# Shaping a nanobody against a Rhodococcus cupin

The starting design was a nanobody with no reliably predicted position on its target, a cupin domain-containing protein from an unclassified Rhodococcus.

Target: MKIVRSSIKTVKGPQEWFTGDVYMDAVAAAPPPSRVSANMVHFMPGARTHWHRHSLGQTVFVTEGVGLCQRRGGPVEVIRPGDRVLFEADEEHWHGASPDRLMVHLAINEGDDNHDAVQWLTPVSDDEYAAAGSAE

Starting nanobody: QVQLQESGGGLVQPGGSLRLSCAASGTTVKHNDLGWYRQAPGKERELVASINVFGLTTYAESVEGRFTISRDNVKNTLYLQMNSLKPEDTAMYYCRDNIKRSWGQGTQVTVSS

Every structure and effect described here came from computer modelling of the interface, not from measurement. Residues are numbered sequentially along each chain, without an antibody scheme, and all replacements were in the binder.

## 1. Tyr59Phe + Asn98Arg

Tyr59 lay in CDR2 and Asn98 in CDR3, and neither could yet be assigned contacts. Judged against the starting design, the pair conferred greatly improved predicted binding and was carried forward.

Arg98 rested against target His115 and hydrogen-bonded to its backbone, while Phe59 only grazed target Pro31 and Pro32. Arginine may have offered an anchor on the His115 loop, but the replacements were not tested separately.

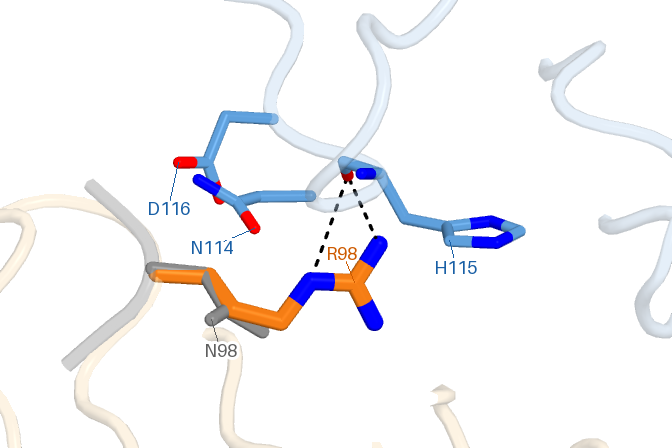
Asn98Arg beside target Asn114, His115 and Asp116, with the old side chain gray, the new one orange and target residues blue. Throughout, dashed lines are the polar contacts of just the one model drawn; the text follows the consensus of the predictions, so the two can differ.

## 2. Leu56Ser

In CDR2, Leu56 brushed target Ala26 and Ala29. The call for Leu56Ser was that predicted binding fell sharply below the best design so far, so leucine stayed.

Serine made no lasting target contact. A small polar group probably suited these alanines poorly, although such light contact hardly explains so large a loss.

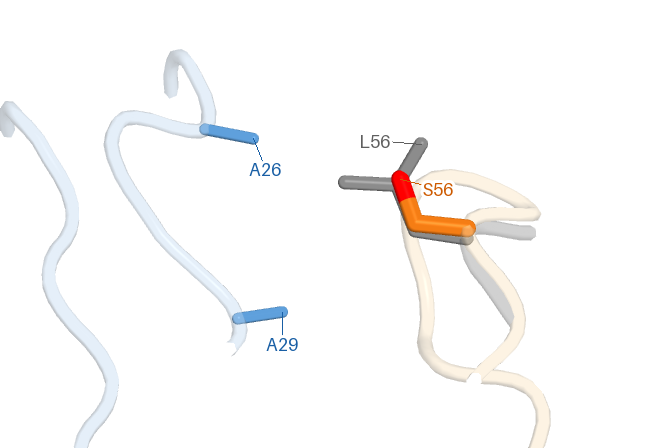
Leu56Ser beside target Ala26 and Ala29.

## 3. Arg98His

Arg98 in CDR3 held target His115 through packing and a backbone hydrogen bond. Modelled engagement of the target intensified with Arg98His, and this mutant became the best design so far.

Histidine preserved those interactions and added hydrogen bonds to target Asp116 and the backbone of target Asn114. Its compact ring can both donate and accept hydrogen bonds, which plausibly suited this polar loop. Elsewhere, binder His31 settled against target Pro14 and Trp17.

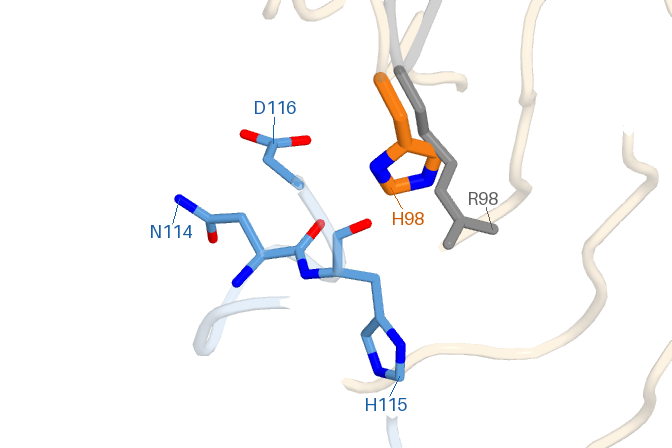
Arg98His with target Asn114, His115 and Asp116.

## 4. His31Leu + Phe54Leu + Arg101Leu

His31 in CDR1 lay against target Pro14 and Trp17. Phe54 in CDR2 covered target Val11 and the strand residues Met24, Asp25, Ala26 and Asn39, while Arg101 in CDR3 formed a salt bridge with target Asp116. With the leucines introduced, the predicted verdict was severe impairment, and the mutant was dropped.

No dependable binding arrangement remained. Leucine offers neither a flat ring nor a charge, so packing and electrostatic attraction may both have suffered.

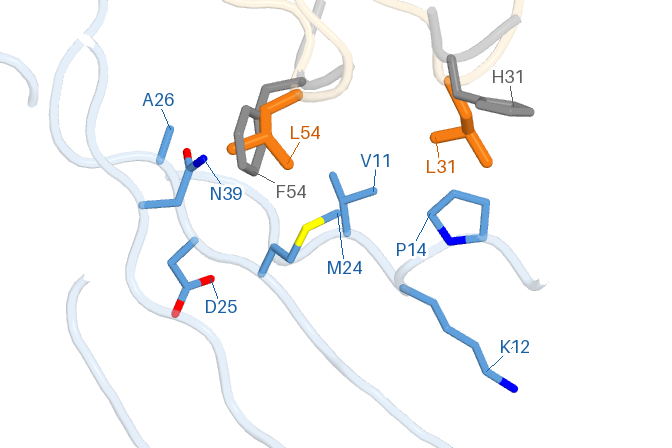
Phe54Leu and His31Leu among target Val11, Pro14, Met24, Asp25, Ala26 and Asn39.

## 5. Phe54Tyr + Thr58Leu + Phe59Tyr

Within CDR2, Phe54 occupied the patch around target Met24, Thr58 leaned on target Pro31, and Phe59 skimmed target Pro31 and Pro32. With these replacements, the binder was expected to bind far less avidly, and none was kept.

Tyr54 retained the patch and hydrogen-bonded to target Asn39. Leu58 spread over target Ala29, Ala30 and Pro31, and Tyr59 grazed only Pro32. Binder His31, however, lost target Trp17. The added bulk may have shifted the binder, or the new hydrogen bond may not have repaid the cost of removing water from a hydroxyl.

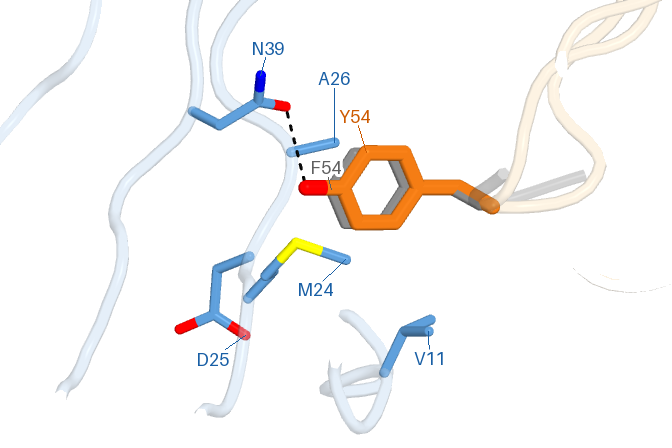
Phe54Tyr with target Val11, Met24, Asp25, Ala26 and Asn39.

## 6. Val53Ile + His98Arg

Val53 in CDR2 nestled against target Trp17 and Met24, and His98 bonded along target Asn114 to Asp116. Against the best design so far, the pair conferred diminished computed binding and was set aside.

Isoleucine touched the same residues as valine. Arg98 gave up the bonds to target Asn114 and Asp116, and binder His31 no longer packed against target Pro14 and Trp17. This reversed the gains of mutant 3 and could explain the decline, leaving isoleucine's own effect unknown.

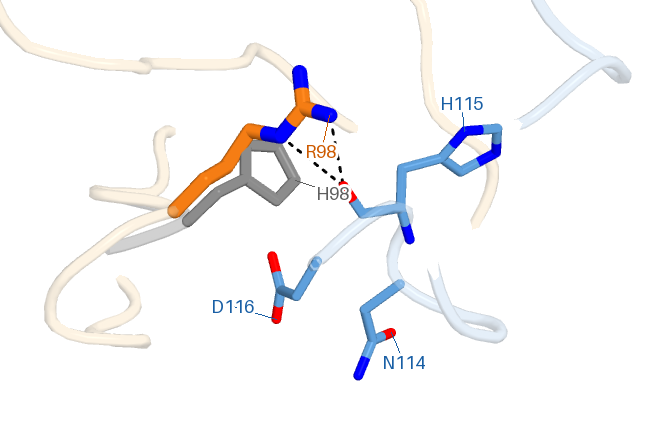
His98Arg beside target Asn114, His115 and Asp116.

## 7. His31Leu + Asn32Thr + Phe59Ser

His31 rested on target Pro14 and Trp17, its CDR1 neighbour Asn32 brushed that tryptophan, and Phe59 skimmed target Pro31 and Pro32. Here the call was that predicted binding went far down, and the mutant was discarded.

Leu31 and Ser59 made only glancing contacts, Thr32 made no stable one, and binder Val53 lost target Met24. A loosened fit around target Trp17 seems likely, though no single replacement can be blamed.

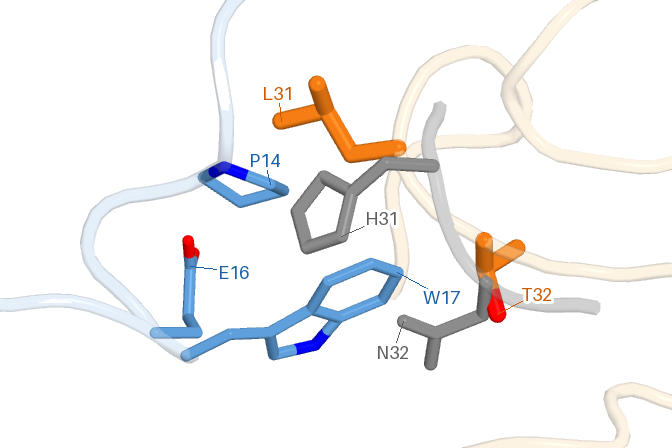
His31Leu and Asn32Thr near target Pro14, Glu16 and Trp17.

## 8. Arg96Tyr

Arg96 in CDR3 formed a salt bridge with target Asp116. Predicted engagement by the Arg96Tyr mutant waned drastically, so arginine was retained.

The binder could no longer be placed with confidence. Neutral tyrosine cannot replace an ion pair, and since this was the only change, the result suggests that the salt bridge was a principal anchor.

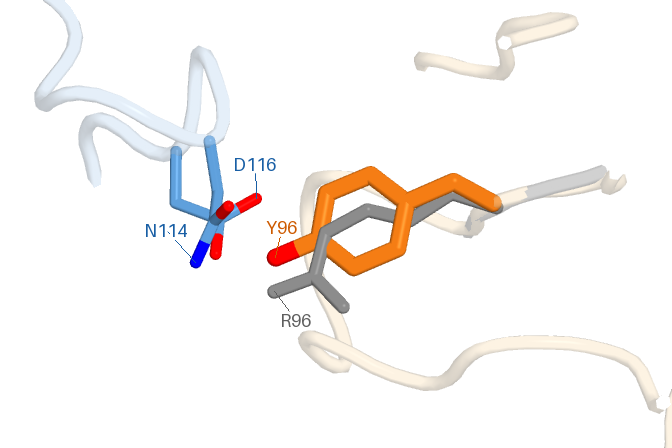
Arg96Tyr, laid onto the earlier design's pose, with target Asn114 and Asp116.

## 9. His31Trp + Arg101Phe

His31 contacted target Pro14 and Trp17, while Arg101 lay against target Asp116 and paired with its charge. Once these replacements were introduced, the computed verdict was impairment, and neither was adopted.

Trp31 kept its partners and reached target Glu16, and Phe101 lay against target Asp116 and Gln119 without a salt bridge. Placing large hydrophobic rings beside acidic residues was probably a poor exchange for polar side chains.

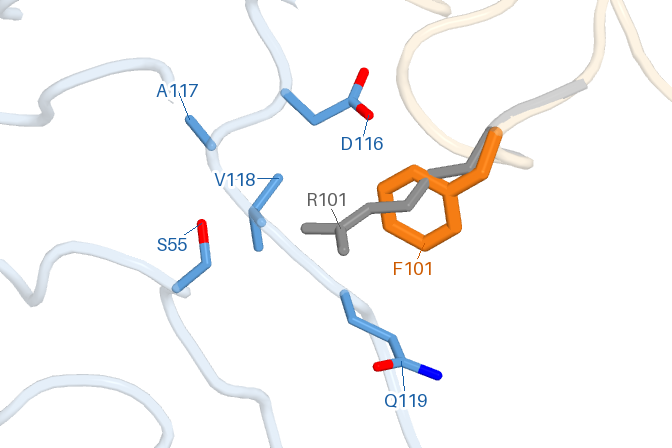
Arg101Phe beside target Asp116, Ala117, Val118 and Gln119.

## 10. Thr58Val

Thr58 in CDR2 leaned on target Pro31. With Thr58Val, the binder was expected to bind about as before, and threonine remained.

Valine, similar in shape but with a methyl in place of the hydroxyl, touched target Ala29, Pro31 and Pro32. Apparently the hydroxyl was dispensable and the wider contact added little.

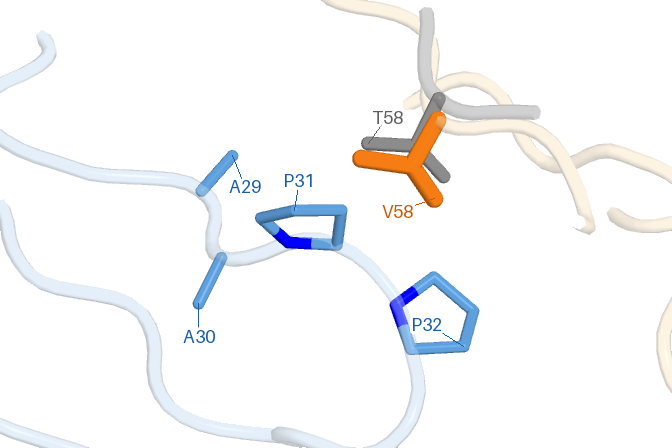
Thr58Val with target Ala29, Ala30, Pro31 and Pro32.

## 11. His31Glu + Phe54Trp + Phe59Met

His31 sat on target Pro14 and Trp17, Phe54 covered the target's Met24 patch, and Phe59 lightly met target Pro31 and Pro32. Compared with the best design so far, this combination conferred much diminished predicted binding and was abandoned.

No convincing placement emerged, so contacts cannot explain the loss. Tryptophan may have been too large for the patch, or glutamate's charge unwelcome beside nonpolar rings.

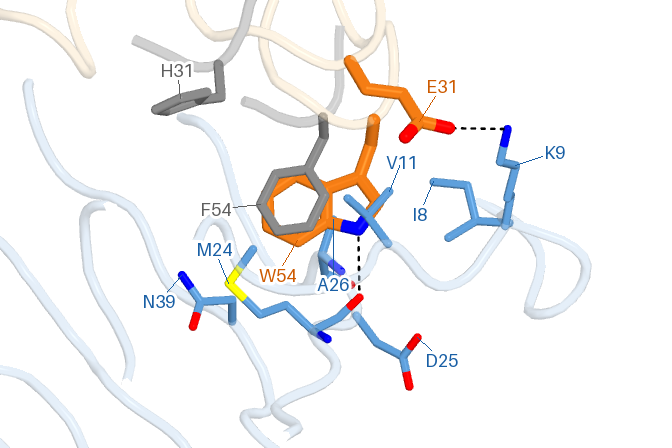
Phe54Trp and His31Glu with target residues including Val11, Met24, Asp25, Ala26 and Asn39.

## 12. His31Trp + Val53Tyr + Ile99Thr

His31, Val53 and CDR3's Ile99 converged on target Trp17, with His31 also touching target Pro14 and Val53 target Met24. The call for this mutant was that modelled binding dropped steeply, and it was not pursued.

Tyr53 additionally reached target Val11 and Pro14 and hydrogen-bonded to the backbone of target Lys12. Yet Trp31 merely brushed target Trp17, and Thr99 had no steady partner. The hydrophobic cluster around that tryptophan had probably been disrupted.

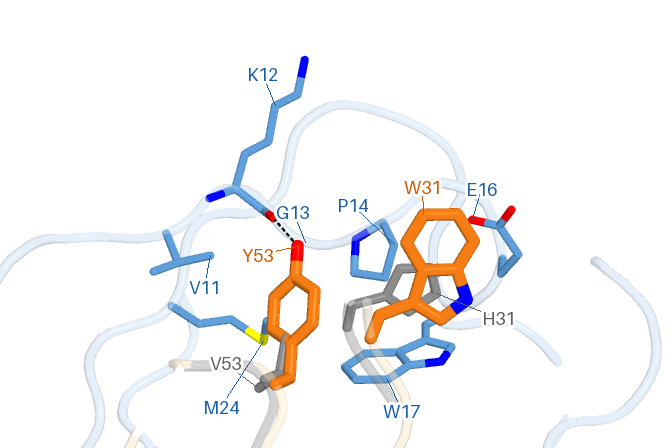
Val53Tyr and His31Trp among target Val11, Lys12, Pro14, Trp17 and Met24.

## 13. Val29Ile + His98Arg + Arg101His

Val29 in CDR1 had no consistent target contact, His98 bonded along target Asn114 to Asp116, and Arg101 paired with that aspartate. Predicted engagement intensified, making this mutant the best design so far.

His101 lay against target Asp116 and Gln119 and hydrogen-bonded to the backbone of target Val118. Arg98 bonded to the target's His115 backbone and packed against both His115 and Asp116. Ile29 still lacked a steady contact, and binder His31 lost target Trp17.

Since histidine had outperformed arginine at position 98 earlier, context seems to have mattered. The swap may have kept positive charge near target Asp116 while engaging a new stretch of backbone, although an indirect contribution from Ile29 cannot be excluded.

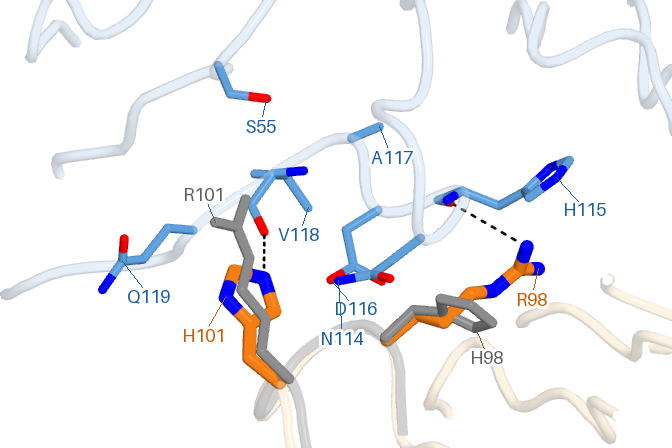
His98Arg and Arg101His along target Asn114 to Gln119.

## 14. Val53Phe + Arg98Ser

Val53 touched target Trp17 and Met24, and Arg98 lay across target His115 and Asp116. With this pair introduced, the predicted verdict was impairment, so mutant 13 stood.

Phe53 extended to target Val11 and Pro14. Ser98 hydrogen-bonded to target Asp116 but left target His115, which binder Tyr37 now touched. Binder His101 also bonded to the aspartate but lost target Gln119. Crowding at position 53 or loss of arginine's charge and backbone bond could have been responsible.

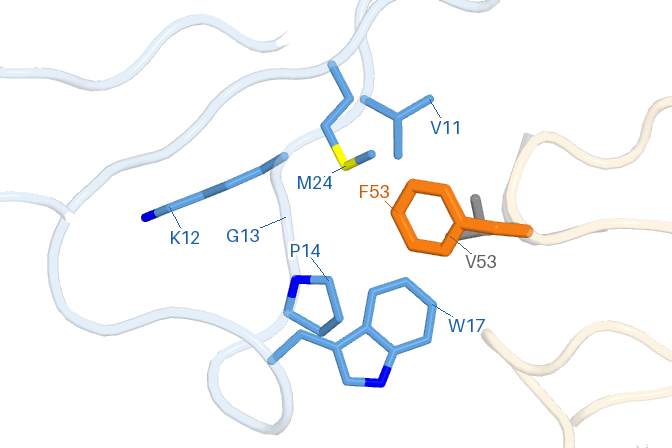
Val53Phe among target Val11, Pro14, Trp17 and Met24.

## 15. Ile99Phe

Ile99 in CDR3 rested against target Trp17. With Ile99Phe, the binder was expected to bind much less avidly, and isoleucine was kept.

Phe99 touched target Trp17, Val118 and Trp120, and binder His31 gained a hydrogen bond to target Glu16, but binder Val53 lost target Met24. The larger ring may have levered CDR2 out of its close fit.

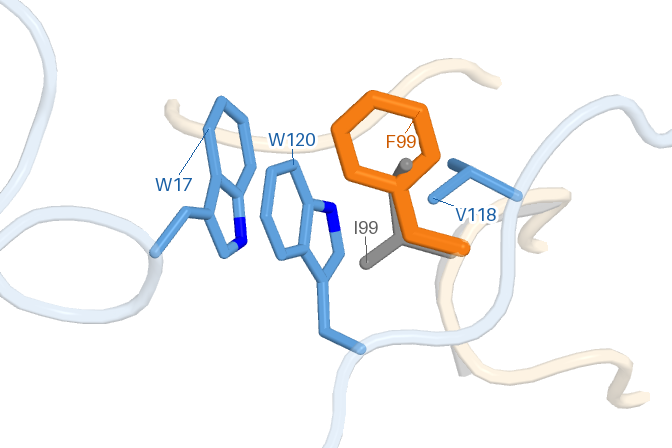
Ile99Phe with target Trp17, Val118 and Trp120.

## What this target wants from a binder

The best design overall was mutant 13, predicted to bind far better than the start and with a confidently modelled interface. It carried Val29Ile + Tyr59Phe + Asn98Arg + Arg101His.

Final nanobody: QVQLQESGGGLVQPGGSLRLSCAASGTTIKHNDLGWYRQAPGKERELVASINVFGLTTFAESVEGRFTISRDNVKNTLYLQMNSLKPEDTAMYYCRDRIKHSWGQGTQVTVSS

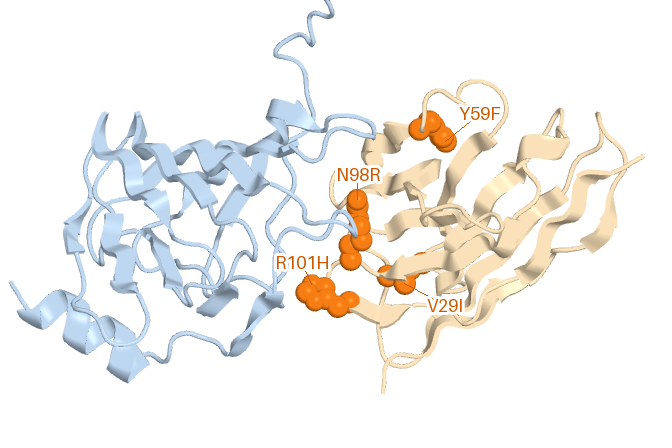
The final complex, with the target pale blue, the binder pale orange and side chains that differ from the start as orange spheres.

Along target Asn114 to Gln119, the predictions favored positive charge and hydrogen bonds to the backbone. Binder Arg96 supplied the salt bridge to target Asp116, with Arg98 and His101 the best accompanying pair tried. Framework residues also took part: Tyr37 bonded to the target's Asn114 backbone, and Leu47 lay against target Pro32 and His115.

Around target Pro14, Trp17 and Met24, they favored closely fitted packing from the binder: histidine at 31, branched aliphatic side chains at 53 and 99, and phenylalanine at 54. Leucine was strongly preferred to serine at 56, whereas 58 accepted threonine or valine.

The predictions argued against trading Arg96 for a neutral ring or putting an aromatic at 99. Larger rings at 31, 53 and 54 also appeared only in losing mutants, though always alongside other replacements. Touching more of the target often failed to help, particularly when the existing fit around target Trp17 and Met24 loosened.